The site on this YfbU family protein from Burkholderiaceae mixes exposed aromatic rings with acidic and basic side chains. A binder has to cover the rings without stranding the neighbouring charges away from water or a partner. All structures and binding outcomes here are computed, and none is measured.

Target: MKMTNAEKLITVMLCEVMEQLDINRDIDPEFVKEAVFNDHLWALEWQYQGIFGDSMSPTPPKVSFVTDVLDMWYFVEHGCANLSDRDKERVEAEVPFGIAKFEGFDGNNETEYMSIARFLVEKLNRFTNFKGRAFNSHMPCVDRYQKMLQVFAPIRDRLDGTRPLSADEIIQILKREVA

Starting nanobody: EVQLLESGGGEVQPGGSLRLSCAASGFTLHSYTTSWYRQAPGKQREWVSTIVDFLYIEYAESVKGRFTISRDNAKNTLYLQMSSLRAEDTAVYYCAAHKGRSMEQAFKSPGSAKYWGQGTLVTVKP

This is the structural model for those sequences.
Amino acid sequence: MKMTNAEKLITVMLCEVMEQLDINRDIDPEFVKEAVFNDHLWALEWQYQGIFGDSMSPTPPKVSFVTDVLDMWYFVEHGCANLSDRDKERVEAEVPFGIAKFEGFDGNNETEYMSIARFLVEKLNRFTNFKGRAFNSHMPCVDRYQKMLQVFAPIRDRLDGTRPLSADEIIQILKREVA
Amino acid sequence: EVQLLESGGGEVQPGGSLRLSCAASGFTLHSYTTSWYRQAPGKQREWVSTIVDFLYIEYAESVKGRFTISRDNAKNTLYLQMSSLRAEDTAVYYCAAHKGRSMEQAFKSPGSAKYWGQGTLVTVKP
Repeated sequence: MKMTNAEKLITVMLCEVMEQLDINRDIDPEFVKEAVFNDHLWALEWQYQGIFGDSMSPTPPKVSFVTDVLDMWYFVEHGCANLSDRDKERVEAEVPFGIAKFEGFDGNNETEYMSIARFLVEKLNRFTNFKGRAFNSHMPCVDRYQKMLQVFAPIRDRLDGTRPLSADEIIQILKREVA
Repeated sequence: EVQLLESGGGEVQPGGSLRLSCAASGFTLHSYTTSWYRQAPGKQREWVSTIVDFLYIEYAESVKGRFTISRDNAKNTLYLQMSSLRAEDTAVYYCAAHKGRSMEQAFKSPGSAKYWGQGTLVTVKP
């Protein structure tokens, strides 16, 4: 979705009228304003699917990337939680100082990625396992996550929804080792 | 000749339980993102729950803790176990299959749904 500046202004004014009149049954005016202010117009289409249905715009590439990053970290964290104590120790030994948890994006240099991740989790209620986290890694992560995704993608295709990641797969992803 | 067939709807007292089933034929459910939706009279269709893989399950806030989605790949069947039912849970319940196992496609529901069931009515007495 794209909006002109005039359309943005009108939308915000209508949201403020809705708030004053306490109207929020089907559309949440606070959510709409946040989507407009943060330039996350794609989120309006995803949240209000009954309105936009078959007319949805192509997903912005950064939104698709952040979605794939959160998908990867969901599997990595879930996989780590399901490992035996021995396998957990093996992962820690193979990836010393490696953090098997989603740390977010750099709030200074990756601001748009961080904003998308926060919006997906906190406003759209997607990937709710990440709720309450800071989303700010305080270091650049996009290049690292992109390399991890290159390793994860073929593994994801093989999972077929039947098992968690193995210790070897987790180590391979965290090391960014292409086979 | 692809079909999704819901069953298990009916009338219950408040606090009661029901288990909905959605049997798929002509395709394999585990290759799809599968969801439950519901539509009360005069309301928009609302998302209830989604299962992508055995790992990723999400619930609408209004049903979290009361409803459990599951899938039996051997029986090619999606389930919704409903408990602690309330009058506001009265609706026609639909199962849907969304193309692929992409999280992005699951998040674009229902506009991305390829297949829909016919619906099964759940009535919770006032």

Numbering is sequential along each chain, with no antibody scheme. Each round modifies the incumbent, the best design so far. Swapped residues belong to the binder, and the partners they touch belong to the target.

## Round 1

We begin in the CDR3 loop with p.Glu104Gly + p.Lys108Gln. Both old residues lie against target Trp46 and hydrogen-bond to Thr59, and Glu104 also bonds to Ser64. Carrying these swaps, the modelled complex appears far more stable, and the variant becomes the incumbent.

The Gly104 backbone bonds to target Asp71, while Gln108 stays against Trp46 and bonds to Ser64 and Thr67. Uncharged residues may suit this patch of rings and hydroxyls, though neither swap can claim the gain alone.

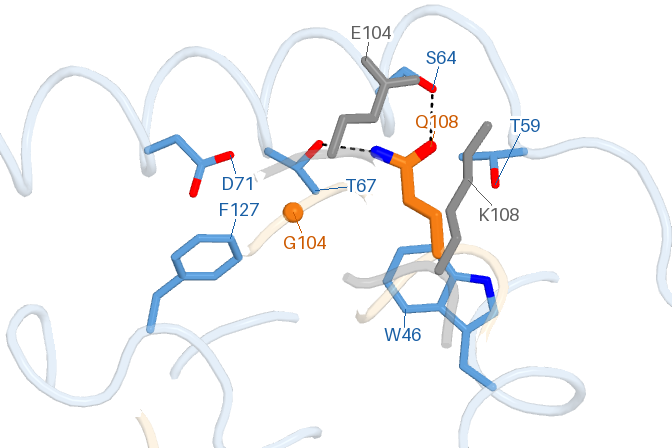
p.Glu104Gly + p.Lys108Gln near target Trp46, Ser64, Thr67 and Asp71, with the old binder laid onto the new pose, old side chains gray, new ones orange and target residues blue. These views use one predicted model apiece and draw its polar contacts as dashes; the description keeps to bonds found in a majority of the models.

## Round 2

Next comes p.Tyr56Gly + p.Met103Phe + p.Phe107Tyr. Tyr56, in CDR2, bonds to target Asp71 and rests against Tyr74 and Phe75. Met103 touches Phe127, and Phe107 touches Trp46, Arg126 and Phe127. I'd call the trio a heavy loser for predicted binding. No reliable placement emerges, possibly because glycine strips away the ring covering two target aromatics.

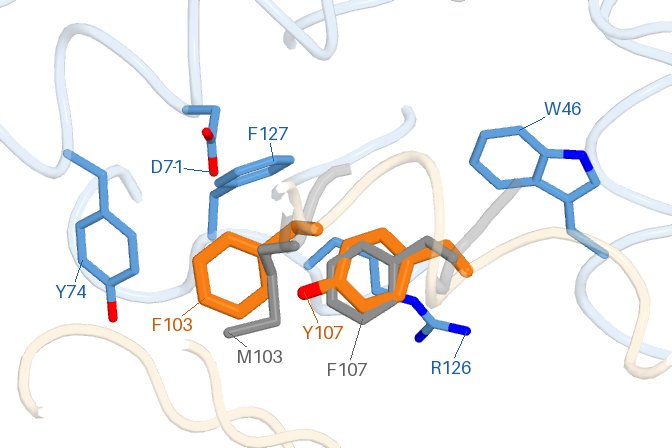
p.Met103Phe + p.Phe107Tyr beside target Trp46, Tyr74, Arg126 and Phe127.

## Round 3

In p.Thr33Ala + p.Tyr56Gly, a CDR1 threonine with no lasting target contact changes alongside the same tyrosine. Given these swaps, the binder is expected to bind far worse. Its position is uncertain, but the missing ring is the likelier cause, since only the tyrosine holds steady contacts.

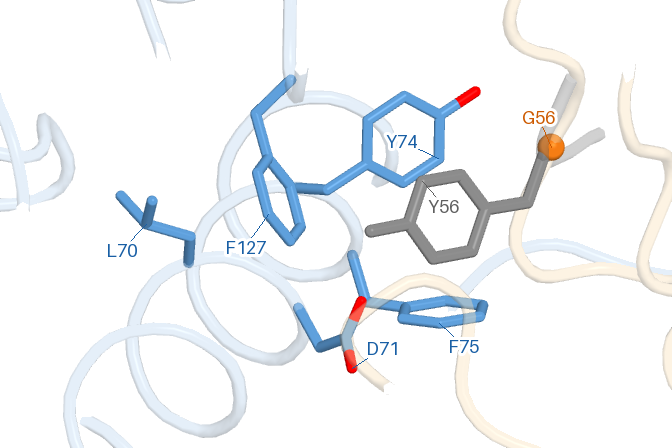
p.Tyr56Gly, laid onto the earlier pose, near target Asp71, Tyr74 and Phe75.

## Round 4

The pair p.Gly104Leu + p.Phe107Tyr alters the glycine bonded to target Asp71 and the ring against Trp46, Arg126 and Phe127. With both, the computed complex appears far less stable than the incumbent's. Burying tyrosine's hydroxyl could be costly, but there is no trustworthy structure to check.

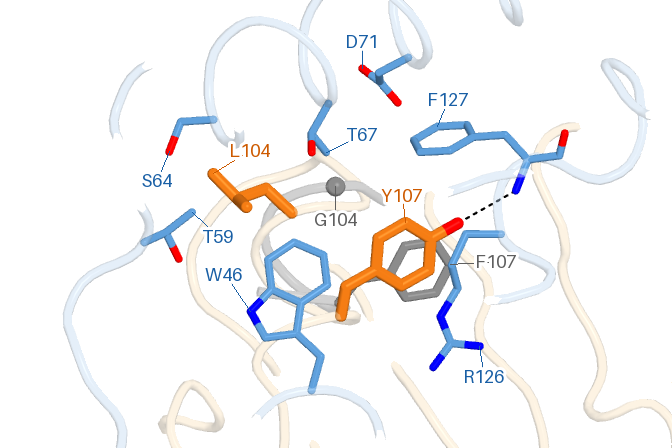
p.Gly104Leu + p.Phe107Tyr among target Trp46, Asp71, Arg126 and Phe127.

## Round 5

With p.Ser102Thr + p.Gly104Leu, two CDR3 residues that hydrogen-bond to target Asp71 change. I'd predict a loser for binding, by a wide margin. Thr102 only grazes Arg156, while Leu104 settles against Trp46, Ser64 and Thr67. Giving up both bonds to the carboxylate may outweigh the added packing.

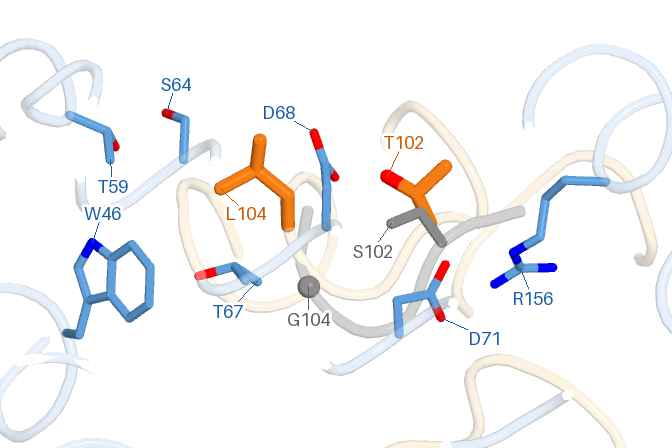
p.Ser102Thr + p.Gly104Leu with target Trp46, Thr67, Asp71 and Arg156.

## Round 6

Consider p.Asp53Phe + p.Gln108Trp + p.Pro110Asn. Asp53 forms a salt bridge with target Arg156, Gln108 bonds to Ser64 and Thr67, and Pro110 touches Gln49 and Met56. So changed, the binder is predicted to bind much more weakly.

Phe53 reaches target Phe75 and Leu159, and Trp108 lies against Trp46, but the bridge and both bonds vanish, and Asn110 makes little contact. Extra hydrophobic surface seems a poor trade for matched polar partners.

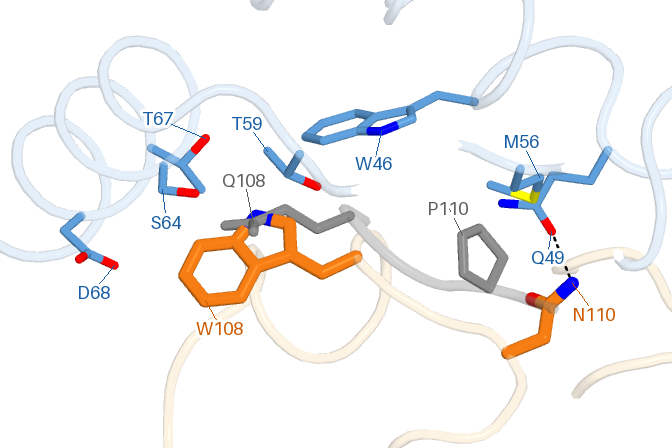
p.Gln108Trp + p.Pro110Asn near target Trp46, Gln49, Met56, Ser64 and Thr67.

## Round 7

Now take p.Glu58Asp + p.Pro110Gly. Glu58, in CDR2, bonds to the backbone of target Phe127 and Thr128 and to the Thr128 side chain, while Pro110 rests on Gln49 and Met56. Carrying this pair, the modelled complex appears far more stable, giving a new incumbent.

Asp58 keeps those bonds and adds packing against Thr128. Gly110 hardly meets the target, but the backbone of binder Gly111 now bonds to Gln49. A shorter acid may fit more snugly, a freer loop may settle better, or both.

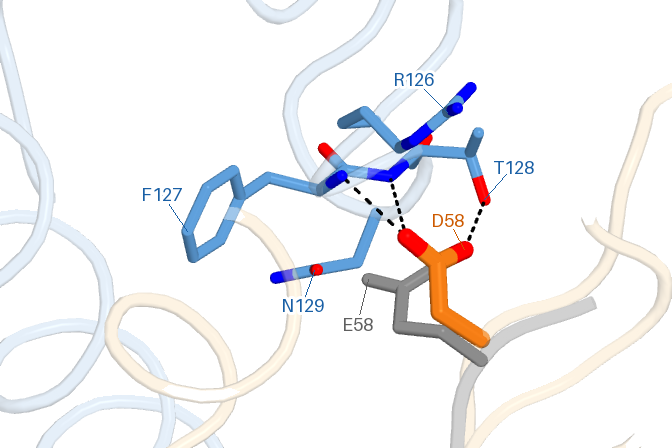
p.Glu58Asp beside target Arg126, Phe127 and Thr128.

## Round 8

In p.Met103Phe + p.Ser112Asn, the outgoing methionine touches target Phe127 and the serine brushes Gly53. I'd call this a loser for predicted binding.

Phe103 adds contact with Tyr74 and a backbone bond to Asp71, while Asn112 stays peripheral. Binder Tyr56 loses its hold on Asp71 and gains His78. These mixed changes don't clearly explain the decline.

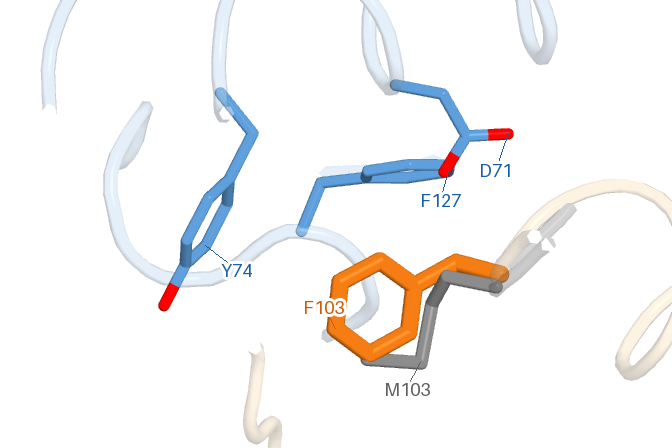
p.Met103Phe with target Asp71, Tyr74 and Phe127.

## Round 9

The swaps p.Val52Lys + p.Met103Tyr replace a CDR2 valine just within reach of target Arg156 and the methionine on Phe127. If the binder takes both, it is expected to bind far worse. No dependable arrangement results, although repulsion between lysine and Arg156 is plausible.

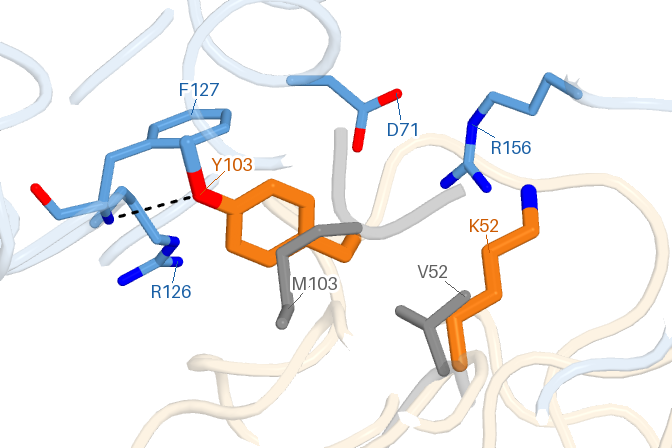
p.Val52Lys + p.Met103Tyr near target Asp71, Phe127 and Arg156.

## Round 10

Next is p.Tyr56Leu + p.Arg101Phe. Tyr56 bonds to target Asp71, and Arg101 bonds to the backbone of Arg156 and Leu159 despite the nearby positive charge. With these swaps, the computed complex appears much less stable.

Leu56 still touches Tyr74 and Phe75, and Phe101 lies along Arg156, Leu159 and Asp160. Neither side chain can hydrogen-bond, which suggests that packing alone is insufficient.

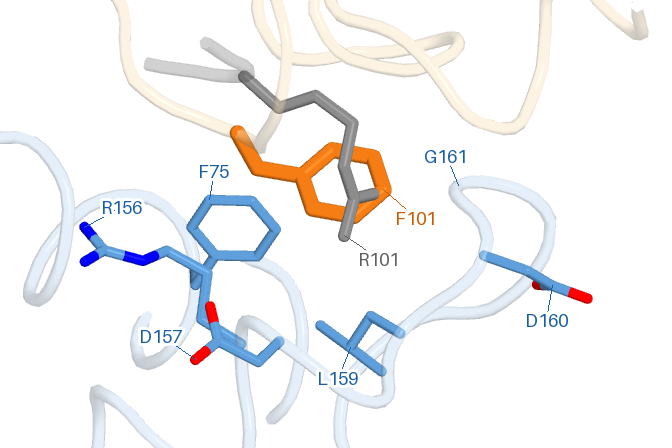
p.Arg101Phe beside target Arg156, Leu159 and Asp160.

## Round 11

With p.Tyr56Glu + p.Asp58Glu, we change the partners of target Asp71 and of Phe127 and Thr128. I'd rate this a major loser for modelled binding. Glu58 retains its position's hydrogen bonds, but Glu56 puts a negative charge beside Asp71. Repulsion probably hurts, and undoing the shorter acid may contribute.

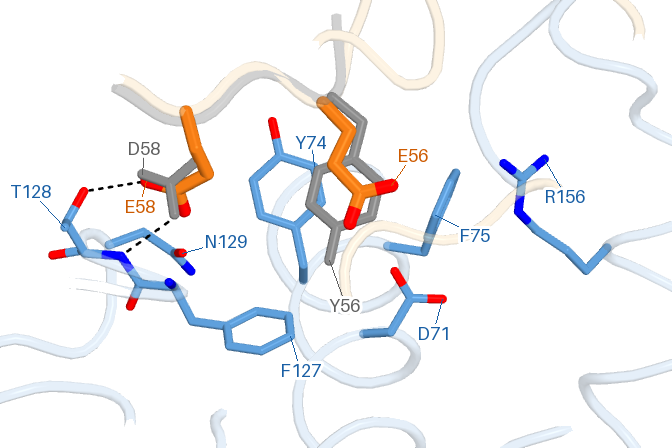
p.Tyr56Glu + p.Asp58Glu among target Asp71, Tyr74, Phe127 and Thr128.

## Round 12

The pair p.Tyr56Arg + p.Gly111Ala replaces the tyrosine at target Asp71 and the glycine whose backbone bonds to Gln49. Given both, the binder is predicted to bind far worse. Its placement is unresolved, so the cause is unclear, but offering Asp71 an opposite charge is evidently no guarantee.

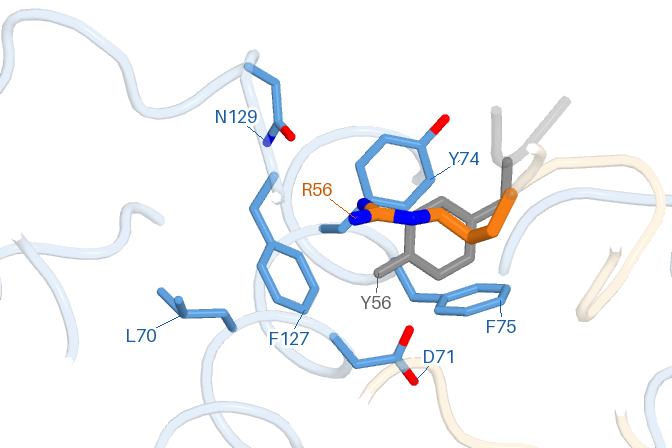
p.Tyr56Arg near target Asp71, Tyr74 and Phe75.

## Round 13

In p.Tyr56Gly + p.Ser102Thr + p.Phe107Tyr, two partners of target Asp71 change, along with the ring on Trp46, Arg126 and Phe127. Carrying all three, the modelled complex appears far less stable. Thr102 and Tyr107 preserve their predecessors' contacts, whereas Gly56 merely skims Tyr74, pointing toward the lost ring.

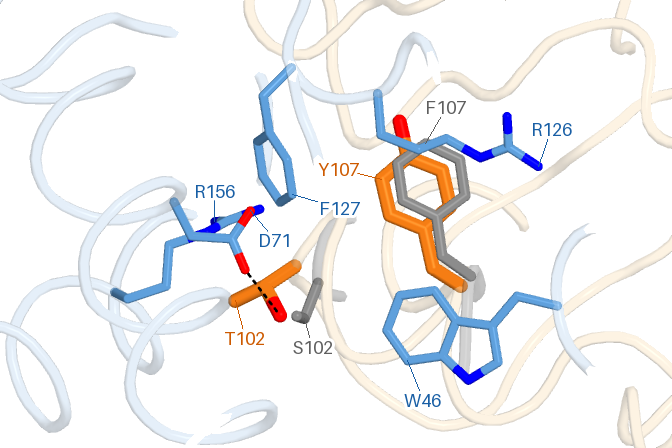
p.Ser102Thr + p.Phe107Tyr with target Trp46, Asp71, Arg126 and Phe127.

## Round 14

Try p.Asp53Pro + p.Leu55Gly. Asp53 pairs with target Arg156, while Leu55 touches His78 and bonds through its backbone to Tyr74. I'd call this a big loser for predicted binding. The binder shifts, Pro53 touches only Gly161, and Gly55 scarcely reaches Tyr74. The lost salt bridge and an altered loop shape may both matter.

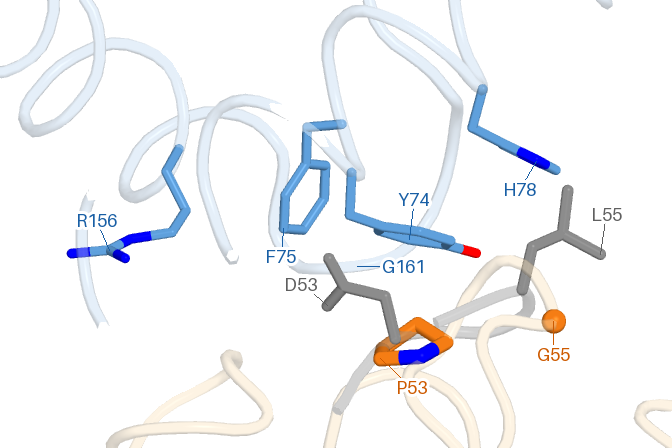
p.Asp53Pro + p.Leu55Gly near target Tyr74, His78, Arg156 and Gly161.

## Round 15

The swaps p.Tyr56Val + p.Phe107Glu exchange one ring on target Tyr74 and Phe75 and another on Trp46, Arg126 and Phe127. With them, the binder is expected to bind much more weakly. No convincing placement remains. Valine may be too small, and glutamate too polar for its aromatic neighbours.

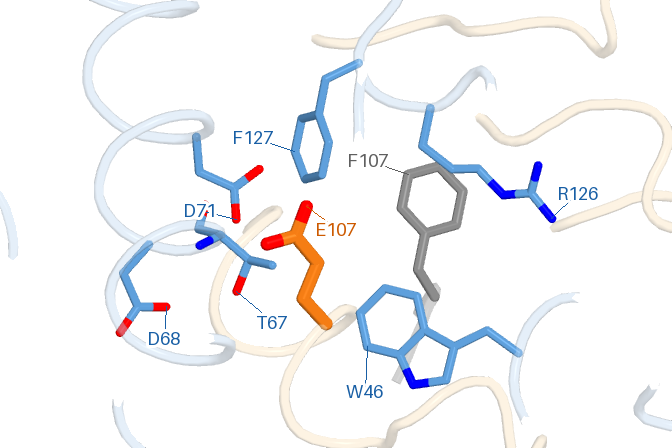
p.Phe107Glu, laid onto the earlier pose, beside target Trp46, Arg126 and Phe127.

## Round 16

In p.Asp58Leu + p.Gly110His, the outgoing acid bonds to target Phe127 and Thr128, and the glycine grazes Gln49. Carrying the pair, the computed complex appears far less stable. The binder moves, leaving Leu58 on Arg126 and His110 on Met56. Leucine's side chain cannot accept hydrogen bonds, which probably releases an anchor.

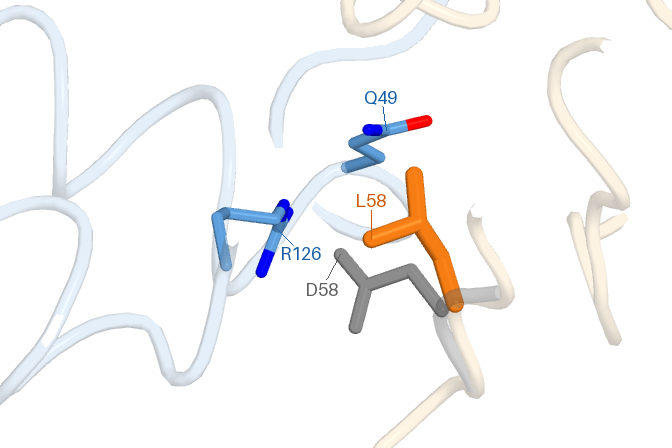
p.Asp58Leu near target Gln49 and Arg126, with the old binder laid onto the new pose.

## Round 17

Next comes p.Phe54Asp + p.Tyr56Gly + p.Phe107Tyr. Phe54 brushes target Gly161, Tyr56 covers Asp71, Tyr74 and Phe75, and Phe107 meets Trp46, Arg126 and Phe127. I'd predict a severe loser for binding.

Tyr107 keeps those partners, but Asp54 finds no steady one and Gly56 offers only a backbone bond to Tyr74. The binder shifts and loses its salt bridge to Arg156, perhaps because the tyrosine helps seat CDR2.

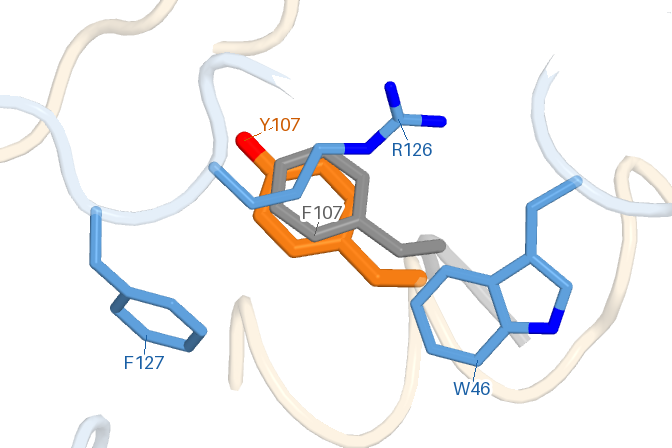
p.Phe107Tyr with target Trp46, Arg126 and Phe127.

## Round 18

Consider p.Phe54Asp + p.Met103Phe + p.Gly104Leu. The old residues respectively brush target Gly161, touch Phe127 and bond to Asp71. Given these swaps, the binder is predicted to bind better, and it becomes the incumbent.

Asp54 bonds backbone to backbone with Gly161, Phe103 contacts Tyr74 and Phe127, and Leu104 covers Trp46, Ser64 and Thr67. The Phe103 backbone also bonds to Asp71, perhaps compensating as binder positions 56 and 104 let go of it. Each swap appears earlier in a losing combination, so a group's failure need not condemn its members.

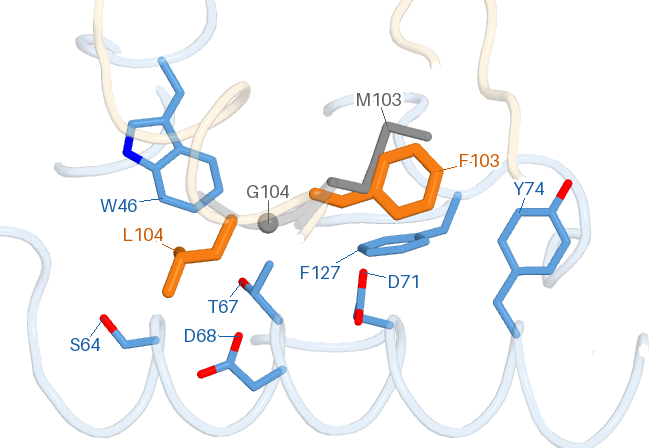
p.Met103Phe + p.Gly104Leu among target Trp46, Thr67, Asp71, Tyr74 and Phe127.

## The resulting design

The best design overall: EVQLLESGGGEVQPGGSLRLSCAASGFTLHSYTTSWYRQAPGKQREWVSTIVDDLYIDYAESVKGRFTISRDNAKNTLYLQMSSLRAEDTAVYYCAAHKGRSFLQAFQSGGSAKYWGQGTLVTVKP

It carries p.Phe54Asp + p.Glu58Asp + p.Met103Phe + p.Glu104Leu + p.Lys108Gln + p.Pro110Gly, and its predicted binding is far better than the starting nanobody's.

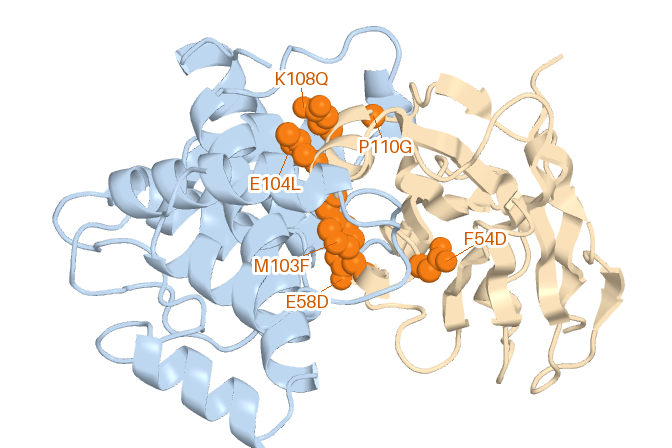
The whole final complex, with the target pale blue, the binder pale orange and side chains that differ from the start as orange spheres.

## What this target wants

Because no swap is tested alone, these preferences are inferences. The predictions favor aromatic rings at binder positions 56 and 107: tyrosine against target Tyr74 and Phe75, and phenylalanine against Trp46, Arg126 and Phe127. Binder Phe103 and Leu104 extend that cover when introduced together with Asp54.

Around this core, they favor matched polar groups: binder Asp53 for target Arg156, Asp58 for the loop at Phe127 and Thr128, Arg101 for the backbone of Arg156 and Leu159, and a neutral Gln108 beside Trp46. Glycines seem to suit binder positions 110 and 111.

The predictions argue against replacing binder Tyr56 or Phe107, introducing like charges beside target Asp71 or Arg156, and trading polar anchors for hydrophobic bulk.